User: What surface does this antibody Fv cover on its target, the stress-response A/B barrel domain-containing protein from Leifsonia xyli subsp. xyli?

Target: MTIRHVVMLKLATEDPSERAEQVARIKAGIESLPAVVPEILSFEVGINALFSGENHDVVLIGDFADAEALQRYVDAPAHREIAGYIRTVVRGRSAVDFEL

Starting Fv: VH: EVQLQESGPSLVKPSQTLSLTCSVTGDTVESLSLSWIRKFPGNKLEYMGYIDSERDIGYHPSLKSRISITRDTSKNQYYLQLNSVTTEDTATYYCASESRPVWGAGTTVTVSS VL: DIVLTQSPATLSVTPGDSVSLSCRASQSVEKDLHWYQQKSHESPRLLIKYATKSESGIPSRFSGSGSGTDFTLSINSVETEDFGMYFCQQTRKDPPTFGGGTKLEIK

Here is the predicted structure of the unmutated complex.
């Protein structure tokens, strides 16, 4: 019933200082969403600590009551704003959505 | 190194569908997020829409009823369709991936009877 | 839609002059403002991203400043290859929008 939404992001930049800035903005933007998107039951953002350049750079893990709640989160104006930024800096995105 | 190249007709009649192709080399469409942008006579630029690496798609609200952006992973290409064109759709059309960044060279389309 | 107003529309200069191009947003775009150059028969080229950050390979004579609603692209000592169109773009709010452009031309 509850859906766990897992997203991993790989940034396009190869510059470590740009990567750190972009990861920080992504993390701050994602962490601001629970205050304005009630569909988010829980949210966690992880920053990659090992094997930089090979591993993905950011992971987010969120829980939603069902698939319709996840879709409302995706369509929320606040989410679309940070998603817009992510599109300008990301080269790769991987996702798994599974039932708890 | 990623390269993008637009192709398609240079002349389309009013009320027809404009269809353009963006061919990709140096990367795969599964790895890119691609946007279509057009430049009108008089140098006005308009962001038309995007398709991302997971096939999430967004369109400019003014075009939403007549635009389609798709991709073909086997041909490594992106496509733009714009239905029911008028002379106001005369423009140079670009495909671009902003995160790289890279732009195609552009293709000029005239809509005229 | 966020309207970006660029001024002046045309700027006539002699090579060696230093110039400033203005972009004003109808509402705050924070730092999500980018500058492009487009020369005749070429695609747009990103110069400055996020108001102040130079894209890799861009000559140091180009610099950007501003935040919120007021932004400036500065060109120190214009060179002959710099003539062309300059556009600002915001990516803070959907849809992304562009300014009307400033034409930099030889006097």
């Amino acid at each position: 019933m509850t859906i766990r939404h897992v997203v991993m992001l790989k940034l396009a930049t190869e510059d470590p200082s740009e990567r750190a800035e972009q990861v920080a903005r992504i993390k701050a933007g994602i962490e601001s969403l629970p205050a304005v998107v009630p569909e988010i039951l829980s949210f966690e953002v992880g920053i990659n600590a090992l094997f930089s350049g090979e591993n993905h750079d950011v992971v987010l893990i969120g829980d939603f009551a069902d698939a319709e709640a996840l879709q409302r989160y995706v369509d929320a104006p606040a989410h679309r704003e940070i998603a817009g930024y992510i599109r300008t800096v990301v080269r790769g995105r991987s996702a798994v959505d599974f039932e708890l | 190194e990623v390269q993008l190249q637009e192709s398609g007709p240079s002349l389309v009649k009013p009320s027809q569908t404009l269809s353009l192709t963006c061919s990709v080399t140096g990367d795969t469409v599964e790895s890119l997020s691609l946007s279509w942008i057009r430049k009108f006579p008089g140098n006005k630029l308009e962001y038309m829409g995007y398709i991302d690496s997971e096939r999430d798609i967004g369109y400019h609200p003014s075009l939403k009823s007549r635009i389609s952006i798709t991709r073909d992973t086997s041909k490594n290409q992106y496509y733009l369709q714009l239905n029911s064109v008028t002379t106001e759709d005369t423009a140079t059309y670009y495909c671009a991936s902003e995160s790289r960044p890279v732009w195609g060279a552009g293709t000029t389309v005239t809509v005229s009877s | 839609d966020i309207v970006l107003t660029q001024s002046p529309a045309t700027l006539s200069v002699t090579p060696g002059d230093s110039v400033s191009l203005s972009c004003r947003a109808s509402q705050s775009v924070e730092k999500d403002l980018h500058w492009y150059q487009q020369k005749s028969h070429e695609s747009p080229r990103l110069l400055i991203k996020y108001a102040t950050k130079s894209e890799s390979g861009i000559p140091s004579r180009f610099s950007g400043s501003g935040s919120g609603t007021d932004f400036t692209l500065s060109i120190n000592s214009v060179e002959t290859e710099d003539f062309g169109m300059y556009f600002c773009q915001q990516t803070r709010k959907d849809p992304p929008t562009f300014g009307g452009g400033t034409k930099l031309e030889i006097k």

Reply: It covers a helical face and a neighbouring strand. The heavy chain meets the target's R87, R91 and R93, while the light chain lies over Y85 and T88 and forms salt bridges with E18, E21, R25 and E81. Numbering is sequential along each chain. All structures and outcomes here are model predictions, not measurements.

User: With that as the baseline, what do heavy S31I, heavy S33Y and light K49E do?

Reply: They are predicted to be damaging. Heavy Y33 rests against target R87, and I31 makes no lasting contact. In the light framework, the K49 salt bridge to target E18 gives way to two neighbouring negative charges, a likely cost. The baseline changes only when a round improves on it.

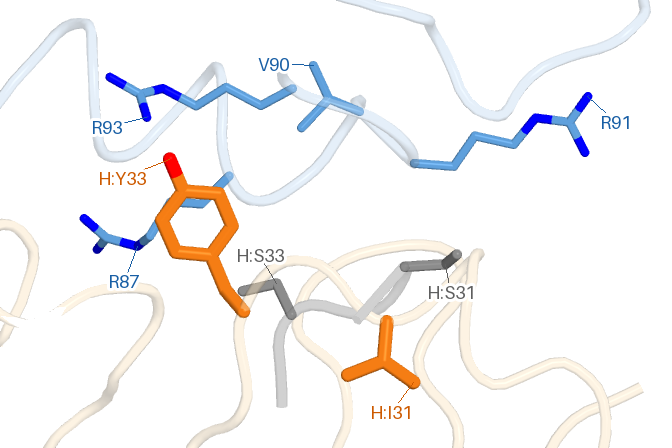
Heavy S33Y and S31I near target R87 and R91, with old side chains gray, new ones orange and target residues blue. Each close-up shows one of several predicted models, with close polar atoms joined by dashes; only those that persist from model to model count as bonds in the text.

User: What about heavy G58D and S99D with light D32M and Y50E?

Reply: This round is predicted to be severely damaging. It replaces residues bonded to target V90, R25 and T88, but the modelled complex is too uncertain to show what the new ones do.

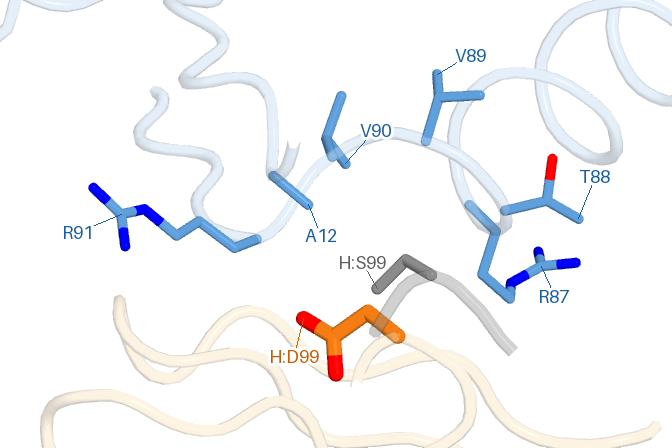
Heavy S99D near target T88, V89 and V90.

User: And light K53L with light K93V?

Reply: The pair is predicted to be damaging. The lysines form salt bridges with target E21 and E81, whereas neither hydrophobic replacement holds a contact, suggesting that these acids favor positive partners.

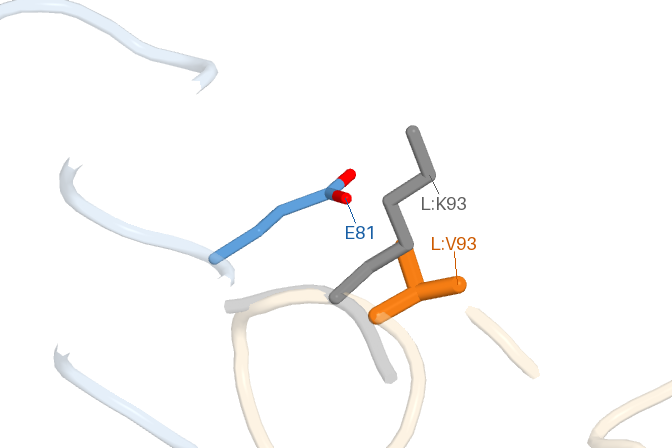
Light K93V near target E81.

User: How do heavy S99Y and light Y50S fare?

Reply: They are predicted to be damaging. In CDR-H3, heavy Y99 reaches target A12 and R91 but gives up serine's packing against T88 and V89. Light S50 loses the ring contact with target Y85 and the hydrogen bond to T88. Either loss could matter.

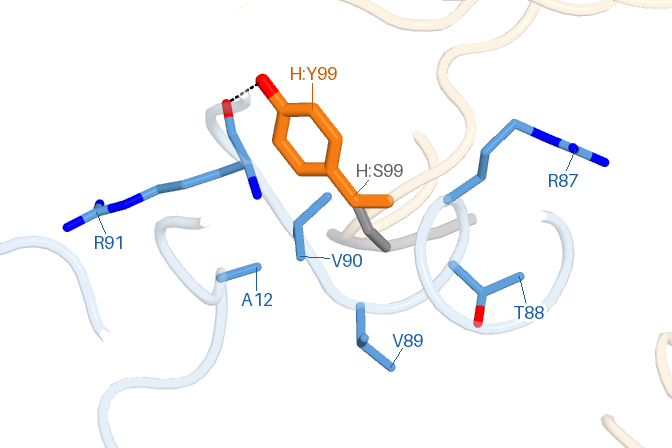
Heavy S99Y near target A12, V90 and R91.

User: What happens with heavy R100L and light D32Y?

Reply: The effect is predicted to be strongly damaging. Heavy L100 still lies against target R91. Light Y32 contacts target R25 and Y85, but a hydrogen bond replaces the R25 salt bridge, and light Y50 loses its bond to target T88. The added packing apparently fails to compensate.

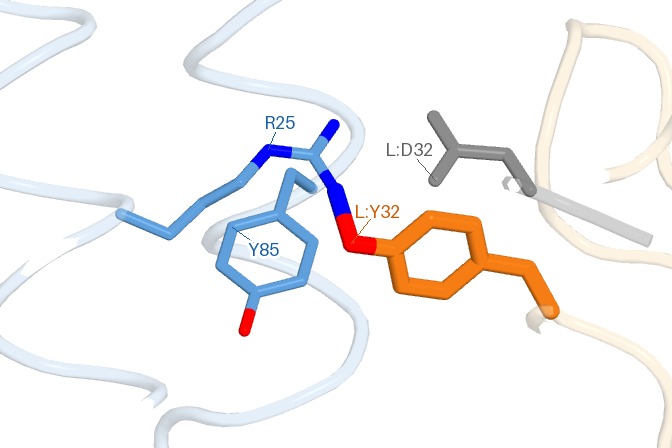
Light D32Y near target R25 and Y85.

User: And heavy L32M with heavy S99A?

Reply: These are predicted to be tolerated, with no real change, so the baseline stays. Neither residue at heavy 32 engages the target. Heavy A99 loses the hydrogen bond to the target's V90 backbone but fits against T88, V89 and V90, so small size may matter more than the hydroxyl.

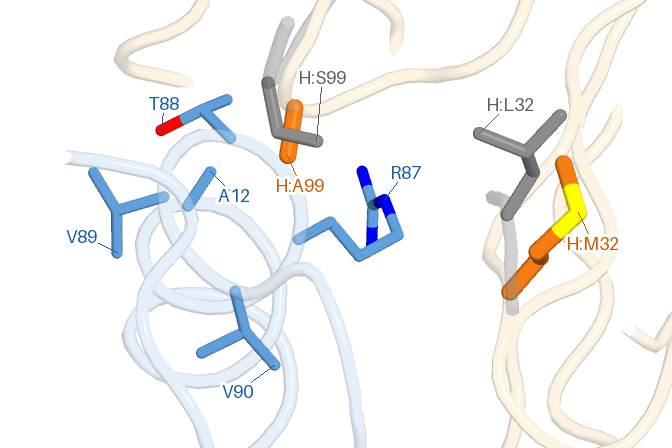
Heavy S99A and L32M with target T88, V89 and V90.

User: What of heavy S33D, D52I and R100E with light R92K?

Reply: This set is predicted to be advantageous and becomes the baseline. Heavy D33 and E100 gain salt bridges to target R93 and R91, and heavy I52 extends its position's packing from target R87 to R93. Heavy R55 also picks up target Q71 and D97, although light K92 loses a bridge to target E81. Arginine offers both a charged tip and a hydrocarbon stem, which may explain why this mixture suits the patch, but no mutation can be credited alone.

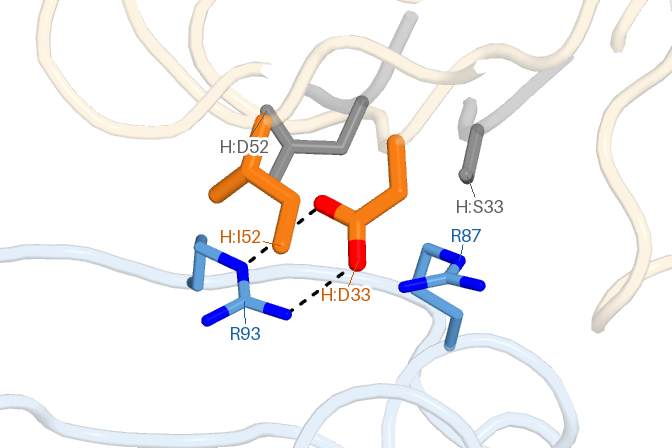
Heavy S33D and D52I near target R87 and R93.

User: How about heavy I52D and E98D with light K93Y and D94E?

Reply: That combination is predicted to be severely damaging. Heavy D52 only grazes target R87 and R93, and heavy D98, probably too short, loses glutamate's bridge to R87. Light E94 keeps its own bridge to that arginine, while light Y93 finds no partner.

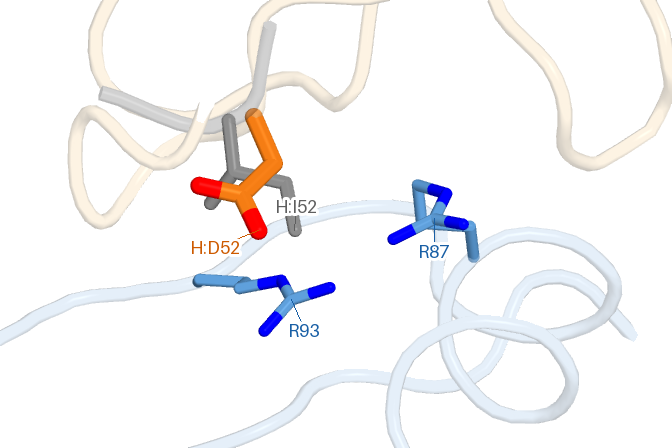
Heavy I52D near target R87 and R93.

User: And heavy D33W with light K92D?

Reply: Together they are predicted to be damaging. Tryptophan covers target I86, R87 and R93, but the R93 salt bridge goes, as does heavy I52's packing against R87. Light D92 removes a positive charge near target R25 without gaining a contact.

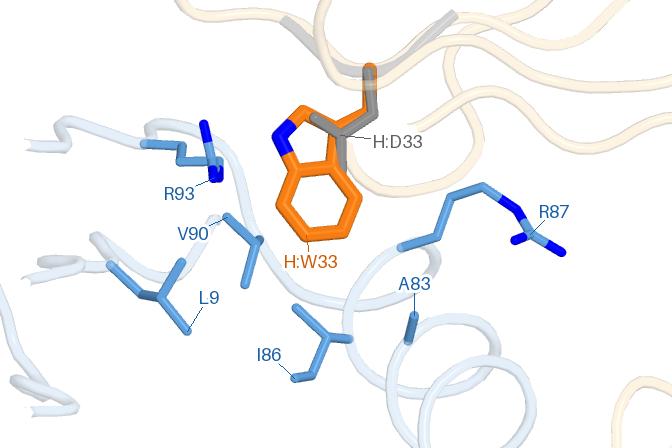
Heavy D33W near target I86, R87 and R93.

User: What do heavy S31G, I52L and E100R do alongside light K92R?

Reply: They are predicted to be tolerated, about level with the baseline, and are not kept. Heavy L52 holds target R87 but releases R93. Heavy R100 trades the bridge to target R91 for packing and a backbone hydrogen bond, so an acid seems optional there. The other two positions change little.

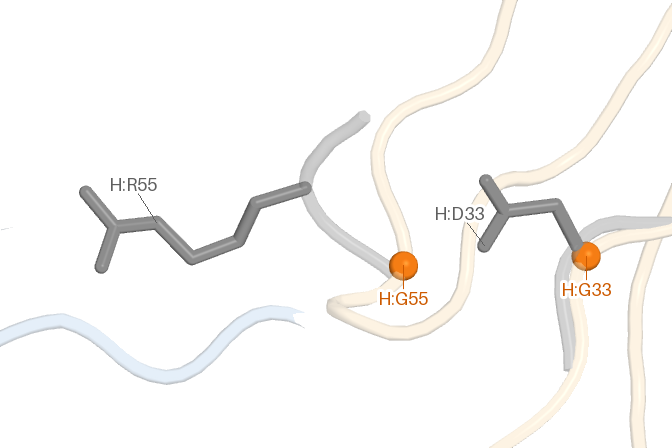
Heavy R55G and D33G.

Hold that comparison: it belongs after the following round, and the text should read as follows from heavy D33W with light K92D onward.

User: What about heavy E30D, D33G and R55G?

Reply: This round is predicted to be damaging. Heavy E30 only brushes the target to begin with, but the glycines give up heavy D33's contacts with target R87 and R93 and heavy R55's with target Q71 and D97. Two hydrogen bonds to target R80 also vanish, perhaps because glycine loosens CDR-H2.

User: And how does the round with heavy S31G, I52L, E100R and light K92R compare?

Reply: It is predicted to be tolerated, as described, even though heavy D33 loses its salt bridge to target R93. That bridge alone therefore seems not to decide the outcome.

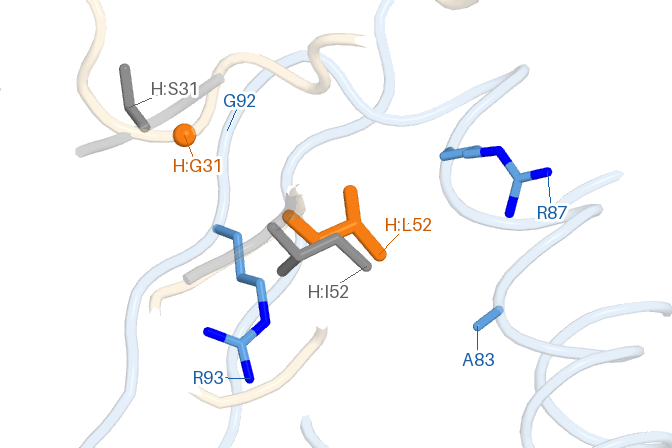
Heavy I52L and S31G near target R87, G92 and R93.

User: How do heavy D27I and light Y50H fare?

Reply: They are predicted to be advantageous, and both enter the baseline. Histidine preserves tyrosine's contacts with target Y85 and T88, and heavy 27 still just skims target R91. Heavy E98 even loses its bridge to target R87, so the contacts do not explain the gain.

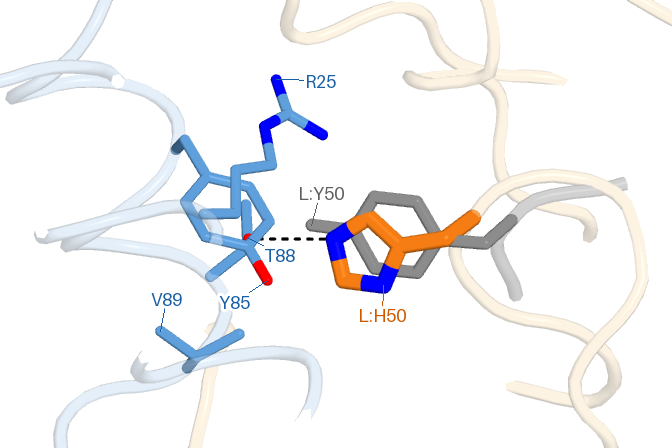
Light Y50H near target Y85 and T88.

User: And heavy Y50Q with light K53S and K92H?

Reply: The result is predicted to be strongly damaging. Heavy Q50 stays on target R87 but drops tyrosine's hydrogen bond to R80. Light S53 withdraws from target E18, and light H92 lacks lysine's current bridge to target E81. Heavy-chain bridges to target R80 and R93 also break, so the cause may be spread out.

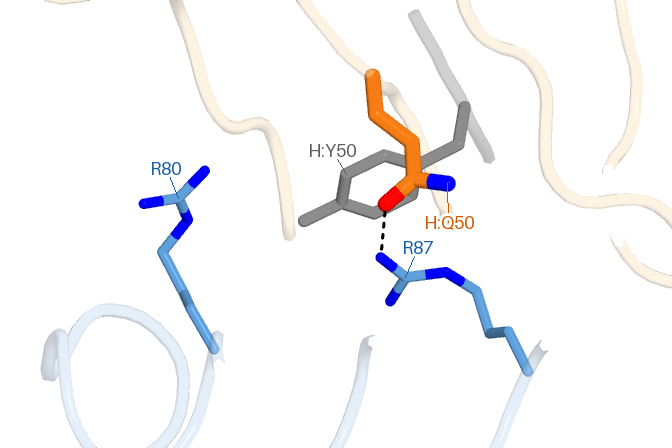
Heavy Y50Q near target R80 and R87.

User: What about heavy I27M and D33W with light K53R and T91S?

Reply: These are predicted to be tolerated, essentially neutral, leaving the baseline unchanged. Heavy W33 again forfeits the bridge to target R93, and light S91 loosens from target T88. In possible compensation, heavy M27 meets target R91 and light R53 bridges to both target E18 and E21.

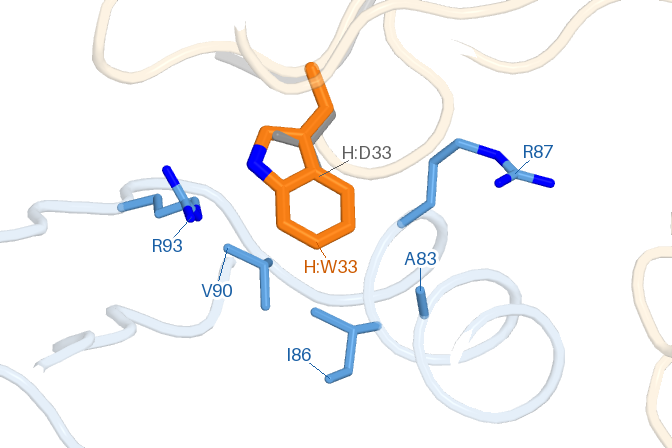
Heavy D33W near target I86, R87 and R93.

User: And heavy I52W with light P96Q?

Reply: This pair is predicted to be damaging. Tryptophan adds target I86 to its position's contacts, but heavy S31 and D33 lose their bonds to target R93, perhaps through crowding. Light 96 only grazes target R87 either way.

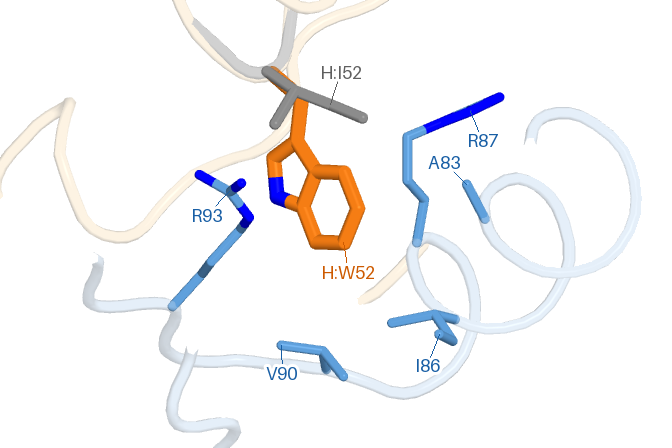
Heavy I52W near target I86, R87 and R93.

User: What happens with heavy I27D, heavy R55G and light K92R?

Reply: They are predicted to be severely damaging. Light R92 behaves like lysine, and heavy D27 loses only a marginal contact. Heavy G55 again abandons target Q71 and D97, and bridges to target R80 and R91 disappear, making glycine a plausible but unisolated cause.

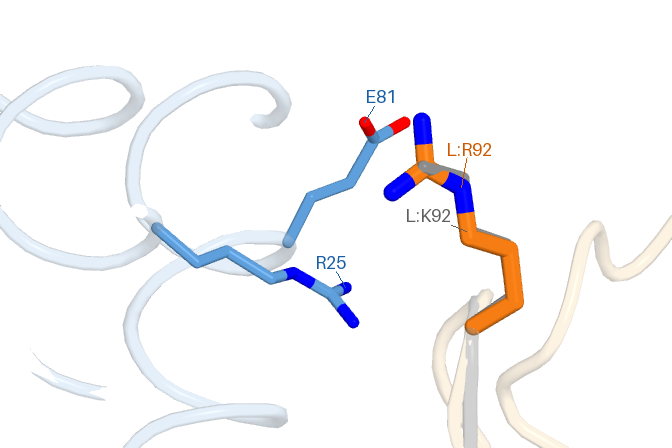
Light K92R near target R25 and E81.

User: How about heavy S31N, heavy S99A and light T91N?

Reply: This round is predicted to be advantageous and sets a new baseline. Heavy A99 keeps packing against target T88 to V90, and light N91 against T88. Backbone hydrogen bonds to target V90 and R93 are lost, while target R87 switches partner from light D94 to heavy E98. These exchanges offer no clear reason for the gain.

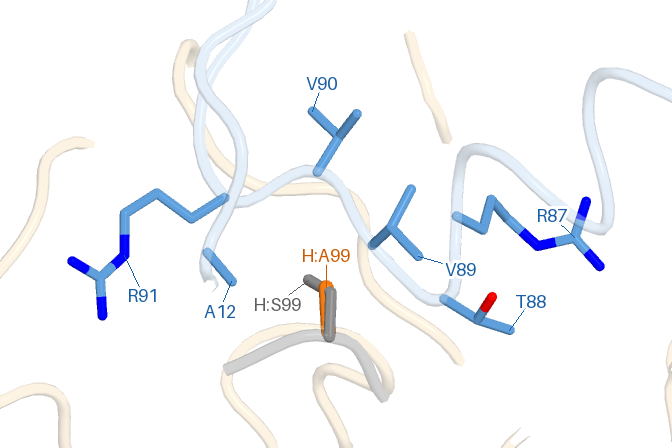
Heavy S99A near target T88, V89 and V90.

User: And heavy N31T with light D32W?

Reply: They are predicted to be damaging. Heavy T31 gains hydrogen bonds to the target's R93 backbone, but light W32 swaps the target R25 salt bridge for packing against R25 and Y85. Light K49 also loses its bridge to target E18. The lost charge pairs probably outweigh the additions.

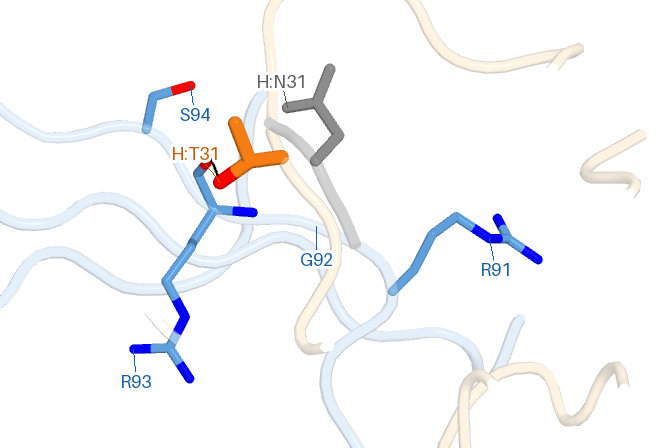
Heavy N31T near target G92 and R93.

User: Which design is best overall?

Reply: The baseline carrying heavy D27I, S31N, S33D, D52I, S99A and R100E with light Y50H, T91N and R92K. It is predicted to be far better than the start, with a confidently modelled interface.

Its sequence: VH: EVQLQESGPSLVKPSQTLSLTCSVTGITVENLDLSWIRKFPGNKLEYMGYIISERDIGYHPSLKSRISITRDTSKNQYYLQLNSVTTEDTATYYCASEAEPVWGAGTTVTVSS VL: DIVLTQSPATLSVTPGDSVSLSCRASQSVEKDLHWYQQKSHESPRLLIKHATKSESGIPSRFSGSGSGTDFTLSINSVETEDFGMYFCQQNKKDPPTFGGGTKLEIK

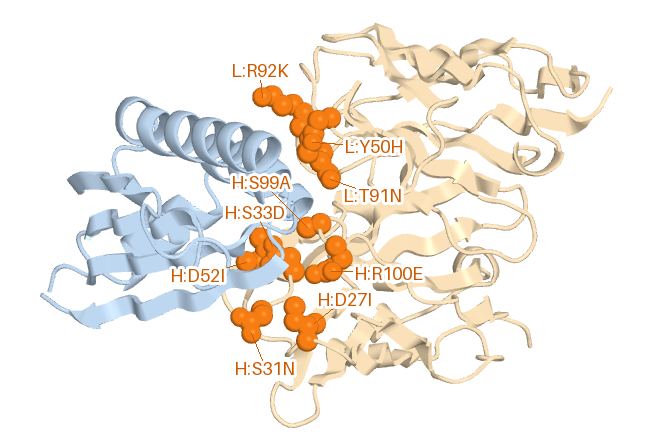
The final complex, with the target pale blue, the binder pale orange and side chains that differ from the start as orange spheres.

User: What does this target want from a binder?

Reply: The predictions favor acids at heavy 33, 56, 98 and 100 facing target R93, R80, R87 and R91 respectively, though 33 and 100 accept alternatives in some combinations. They also favor tyrosine at heavy 50, a medium aliphatic side chain at heavy 52, and a small one at heavy 99 against target T88 to V90.

On the light chain, they favor aspartate at 32 for target R25, a hydrogen-bonding ring at 50 for target Y85 and T88, and positive residues at 49, 53 and 93 for target E18, E21 and E81.

They disfavor glycine at heavy 55, tryptophan at heavy 52, and trading light-chain salt bridges for hydrophobic bulk. Since every round combines mutations, each preference remains an inference.